The site on this Bifidobacterium simiarum phosphohydrolase poses a problem of mixed chemistry. An exposed strand offers backbone hydrogen bonds, but the side chains around it include hydrophobic, acidic and basic groups, all of which a 64-residue minibinder had to accommodate. Every structure and every effect on binding described here came from computation rather than experiment.

Target sequence: MARKQTQPSTFASLDTYELPVVREYSAGGLIFDDQDRVAIIARHSRSGHLEWCLPKGHIEKGETPEQTAVREVHEETGILGEVITSIATIDYWFTGTTQRVHKLVHHYALRMIGGELTVEGDPDHEAEDAIWVRFDDLNDVLSYPNERRIAWLYARKHKK

Starting binder: MSVEEIYEILEKAKKLFKKIYGDSLDLSGFILWPDTDGKLYVQNIDKSLKVEVDENGDVRLVKE

Backbone model:
């Protein structure tokens, strides 16, 4: 499984970082009801396993990260929320064939002010299910370490 | 804080973490948060060390 190296063909190809960096920005977070439950969404991985994650999505032109969090939570869970506070920002790097992507994800805590749990409002149909989970159980249910860390950080800052 | 400031802080933190942890460090998964003490911190999710960010955007190890 050895990979053959291609020879440089331009004077600029000797630099190790000629790939452009594309910045991507997303927002989402923990949407709480009045019973200390958080709505989370499910997607199937490529391997077919169900993965549970926080609602989030790309910040659109003209939106603040807070507005994006409210919109994406509503689209993916059906729950209308208002932002309570910022929790943290996490970065991710992905390398593609023609570019490197540096993604920032802003995470907020939100309070439910309306709506009802549904995935029918997701225009991209990425969320296949949505459920309420008690905040104290999130660490056992969320599939991704970064999102479990967001829950932990919120608990540490807001535990009485 | 602007996105540009976040990016600059993350780059400074990653340089310091790379000096500490070397080539095995995953440069993805750094978390930046303001804490209840009014200070701003950066940590790699897989590491126990964190750095404090000062008002100039410079990073330094937290001493307990």

In the starting model, the binder's first strand paired with the target's strand at Thr89 and Asp91. Its first helix lay across the target's sheet, while Ile31 and Trp33 reached the target's Ala88 and helical Leu153. Each round was compared with the parent sequence, meaning the best design up to that point.

## Round 1: position 33

Mutating tryptophan 33 to tyrosine put the design behind in the prediction. This first-strand residue still packed against target Ala88 and Leu153, although binder Ile45 lost contact with target Arg149 and Phe30 lost a hydrogen bond to target Asp91. Tyrosine's hydroxyl may have suited the hydrophobic patch poorly.

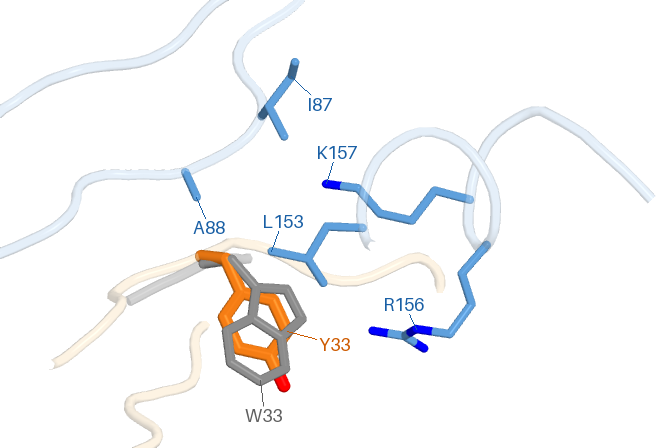
Tryptophan 33 to tyrosine near target Ala88 and Leu153, with the old side chain gray, the new one orange and target residues blue. The close-ups each come from a single predicted structure, whose polar contacts are dashed; the text goes by what most predictions agree on, which may be fewer bonds.

## Round 2: position 31

With isoleucine 31 changed to glutamine, the design was expected to be a much weaker binder. The isoleucine had projected from the first strand onto target Ala88, Ile90 and Leu153. No reliable binding pose emerged for the variant, plausibly because a polar amide is costly to bury among those side chains.

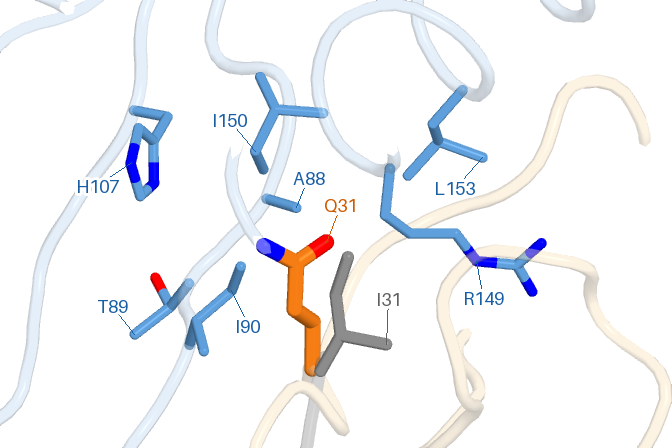
Isoleucine 31 to glutamine, overlaid on the earlier pose near target Ala88, Ile90 and Leu153.

## Round 3: position 34

Proline 34 to valine came out far behind in the prediction. The proline's backbone, in the first strand, had accepted a hydrogen bond from target Lys157, whereas the variant could not be placed with confidence. Valine can make the same backbone bond, so the contacts left the loss unexplained.

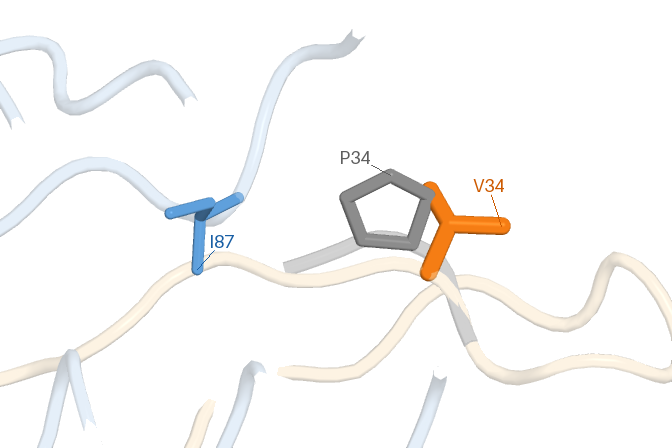
Proline 34 to valine, overlaid on the earlier pose near target Ile87.

## Round 4: position 34

Changing proline 34 to glutamate gave a design expected to be a stronger binder. A salt bridge to target Lys157 replaced the backbone hydrogen bond, and binder Thr36 gained packing against target Arg156, while contacts along the binder's helix shifted. An acid probably suited this basic corner in a way valine could not. The mutation entered the parent sequence.

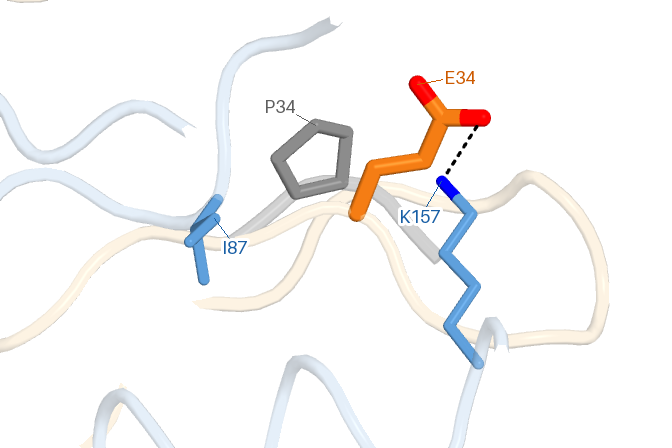
Proline 34 to glutamate beside target Ile87 and Lys157.

## Round 5: position 10

The prediction placed leucine 10 to valine far behind the parent sequence. This helix residue still touched target Asp91, but binder Lys14 lost its salt bridge to that aspartate, and binder Lys47 came close to the like-charged target Arg149. The shorter side chain, also less favorable in a helix, may have unsettled the helix's seating.

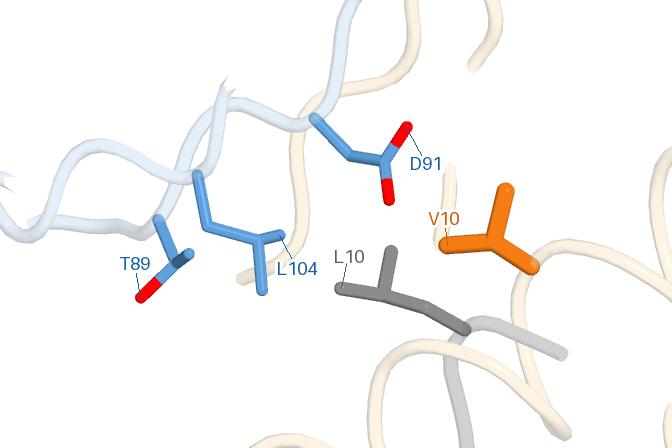
Leucine 10 to valine near target Thr89, Asp91 and Leu104.

## Round 6: position 27

Leucine 27 to methionine came out about level in the prediction and was not kept. The leucine, in a binder loop, had no consistent target contact, and methionine only grazed target Trp93 and Thr95, apparently too lightly to matter.

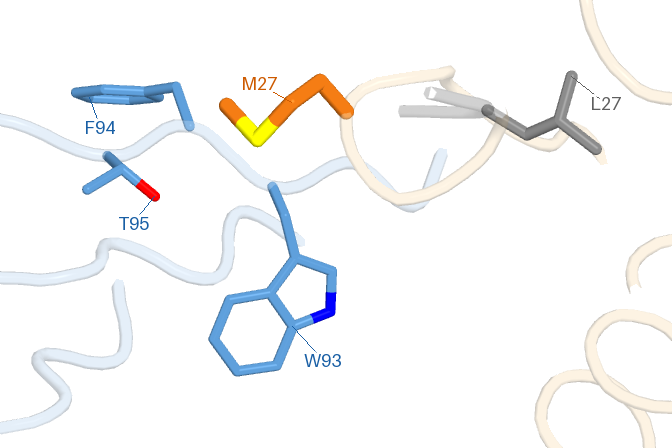
Leucine 27 to methionine near target Trp93, Phe94 and Thr95, with the old binder overlaid on the new pose.

## Round 7: position 33

Replacing tryptophan 33 with phenylalanine left predicted binding essentially unchanged. The smaller ring preserved the packing on target Ala88 and Leu153. This suggested that tyrosine's earlier difficulty lay in its hydroxyl rather than its size, although the parent sequences differed. Tryptophan stayed.

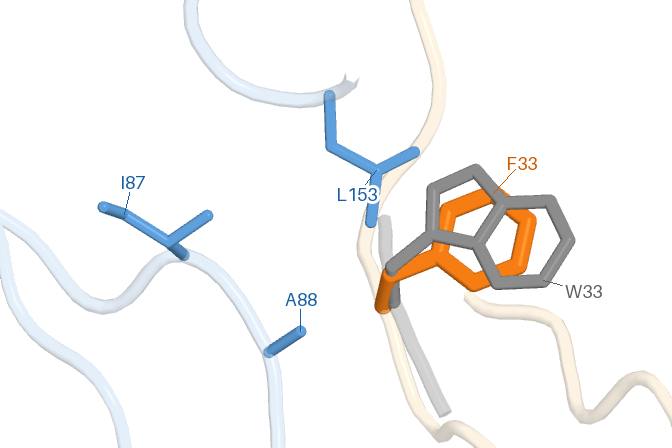
Tryptophan 33 to phenylalanine near target Ile87, Ala88 and Leu153.

## Round 8: position 10

Leucine 10 to phenylalanine came out ahead in the prediction. Where leucine had touched only target Asp91, the ring also covered Thr89 and Leu104, and binder Ile6 and Tyr7 regained contact with target Leu104 and His102, respectively. Together with the valine result, this suggested room for bulk between helix and sheet. Although Glu34 lost its salt bridge in this model, the design became the parent sequence.

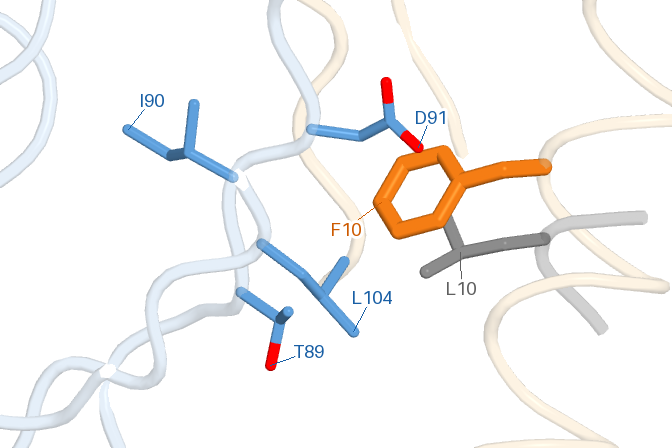
Leucine 10 to phenylalanine near target Thr89, Asp91 and Leu104.

## Round 9: position 27

Leucine 27 to methionine, tried on the updated parent sequence, again made no appreciable difference to the prediction. This time neither side chain kept any contact with the target, and leucine was retained.

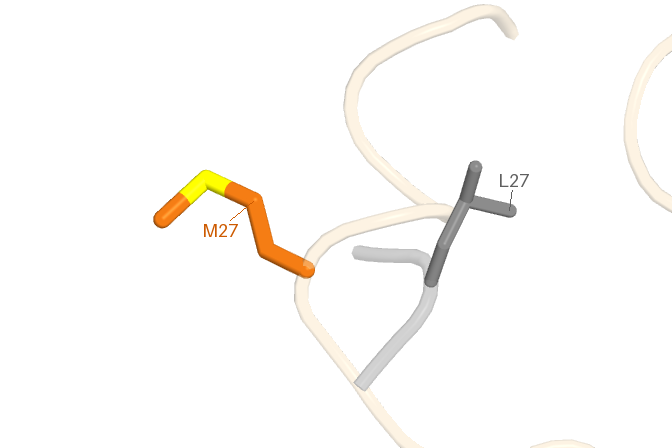
Leucine 27 to methionine, with the old binder overlaid on the new pose and no target residue close enough to draw.

## Round 10: position 14

A design carrying lysine 14 to tyrosine was expected to be a far weaker binder. The lysine had reached from the helix to form a salt bridge with target Asp91, while tyrosine found no lasting partner. The likely cost was leaving that carboxylate, already partly covered by the binder, without its countercharge.

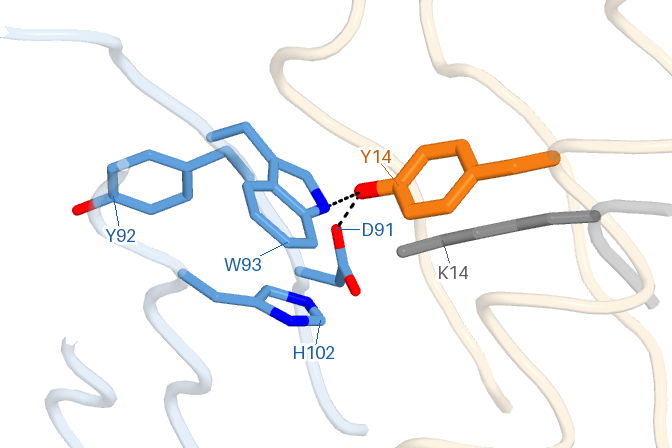
Lysine 14 to tyrosine near target Asp91, Trp93 and His102.

## Round 11: position 30

Phenylalanine 30 to leucine fell behind in the prediction. This first-strand position kept its backbone hydrogen bond to target Asp91, and the preceding loop gained hydrogen bonds. However, binder Ile31 lost contact with target Ala88, and Asp35 lost its salt bridge to target Arg156. The ring may have helped position the strand from within the binder.

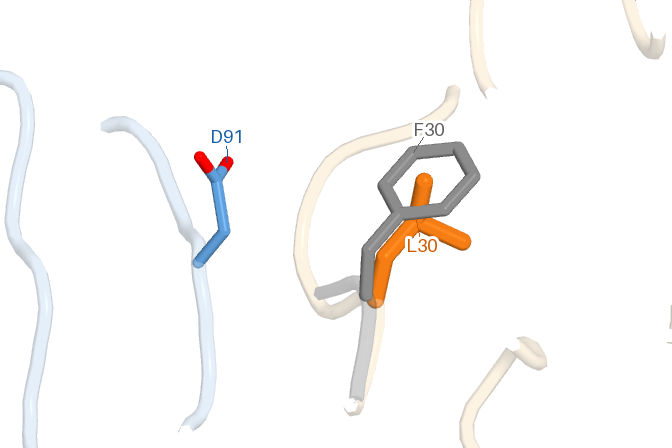
Phenylalanine 30 to leucine beside target Asp91.

## Round 12: position 7

Mutating tyrosine 7 to phenylalanine yielded a design expected to be a weaker binder. The ring, on the binder's helix, stayed against target His102 and Leu104 but traded Arg23 for Tyr25. The hydroxyl had shown no hydrogen bond to the target, so the contacts offered no clear reason.

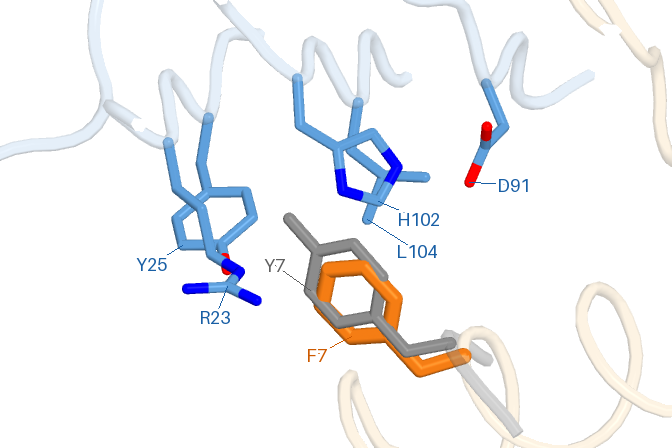
Tyrosine 7 to phenylalanine among target Arg23, Tyr25, His102 and Leu104.

## Round 13: position 45

Isoleucine 45 to glycine came out well behind in the prediction, by a large margin. This loop residue had packed against target Arg149, and without it the model settled on no trustworthy pose. Glycine both removes the side chain and loosens the backbone, so either lost packing or a less stable binder could have been responsible.

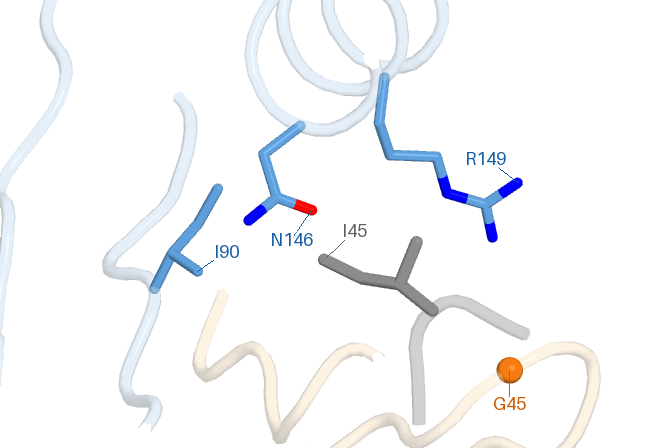
Isoleucine 45 to glycine near target Ile90, Asn146 and Arg149.

## Round 14: positions 10, 27 and 34

Phenylalanine 10 to leucine, leucine 27 to phenylalanine and glutamate 34 to proline together produced a design expected to be a much weaker binder. Position 10 gave up target Thr89 and Leu104, position 34 kept a backbone hydrogen bond to target Lys157, and the loop's new Phe27 touched target Phe11. Undoing both earlier gains plausibly accounted for the drop, but the individual effects could not be separated.

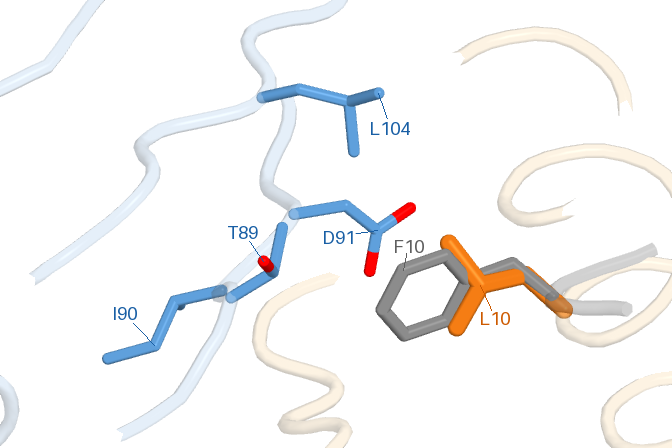
Phenylalanine 10 to leucine near target Thr89, Asp91 and Leu104.

## Round 15: position 33

With tryptophan 33 changed to methionine, the design came out behind in the prediction. Methionine reached target Ala88 but not Leu153, and binder Ile31 lost Ala88 while gaining target Arg149. A flexible chain apparently covered this patch less well than the ring of tryptophan or phenylalanine.

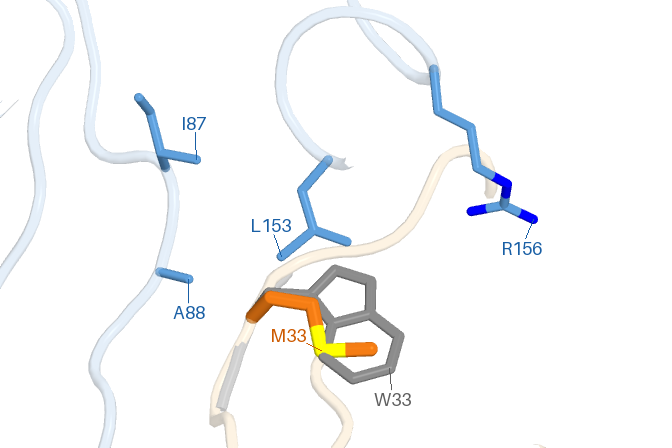
Tryptophan 33 to methionine near target Ala88 and Leu153.

## Round 16: positions 3, 6 and 38

The combination of valine 3 to isoleucine, isoleucine 6 to lysine and glycine 38 to asparagine was expected to be a stronger binder. On the helix, Ile3 added target Pro65 to the existing contact with Tyr25. Lys6 exchanged packing on target Leu104 for packing and hydrogen bonds with Thr89 and His106, polar partners that an amine can use. In the second strand, Asn38 hydrogen-bonded to target Lys157, where glycine had made no contact. Binder Glu34 recovered its salt bridge, while Tyr7 lost target Arg23 and Leu104. All three mutations were kept, though none could be credited alone.

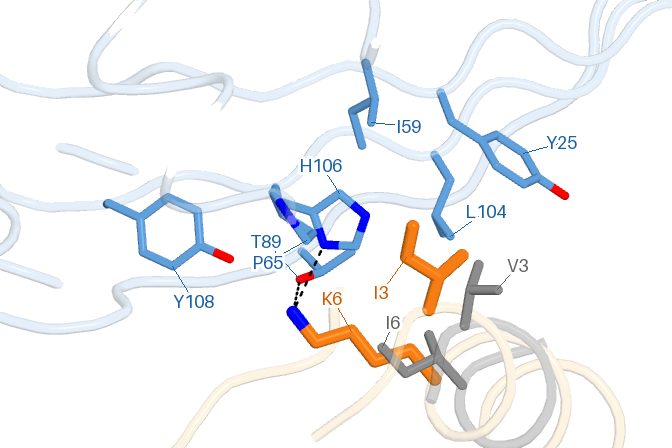
Isoleucine 6 to lysine and valine 3 to isoleucine near target Tyr25, Pro65, Thr89 and His106.

## The resulting design

Round 16 gave the best design overall, carrying Ile3, Lys6, Phe10, Glu34 and Asn38. It came out far ahead of the start in the prediction, with a confidently modelled interface.

Final binder: MSIEEKYEIFEKAKKLFKKIYGDSLDLSGFILWEDTDNKLYVQNIDKSLKVEVDENGDVRLVKE

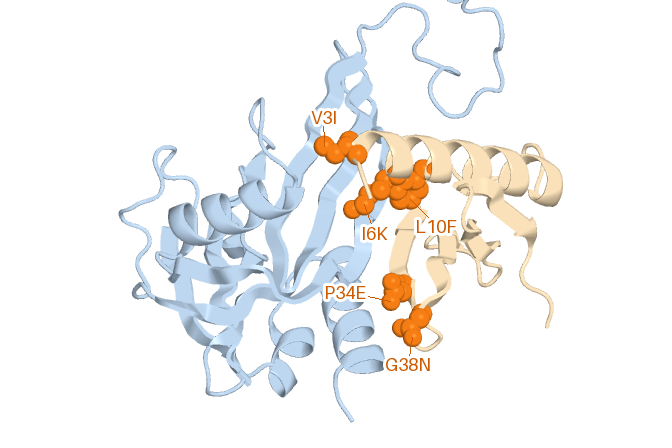
The final complex, with the target pale blue, the binder pale orange and side chains that differ from the start as orange spheres.

## What the target wanted

The predictions favored a strand paired with target Thr89 and Asp91 through the backbone of binder positions 30 and 32, with hydrophobic side chains alongside. Isoleucine suited position 31, and tryptophan or phenylalanine suited position 33, both facing target Ala88 and Leu153. On the helix, they favored a large hydrophobe at 10 and a lysine at 14 to pair with target Asp91. Near target Arg156 and Lys157, acidic binder residues at 34 and 35 fitted well, although only 34 was varied. Ile3, Lys6 and Asn38 were supported only as a group.

The changes to avoid, by the same predictions, were glutamine at 31, tyrosine or methionine at 33, valine at 10 or 34, and tyrosine at 14. Binder Tyr7, Phe30 and Ile45 were also better left in place than trimmed, for less certain reasons, while leucine and methionine were interchangeable at 27.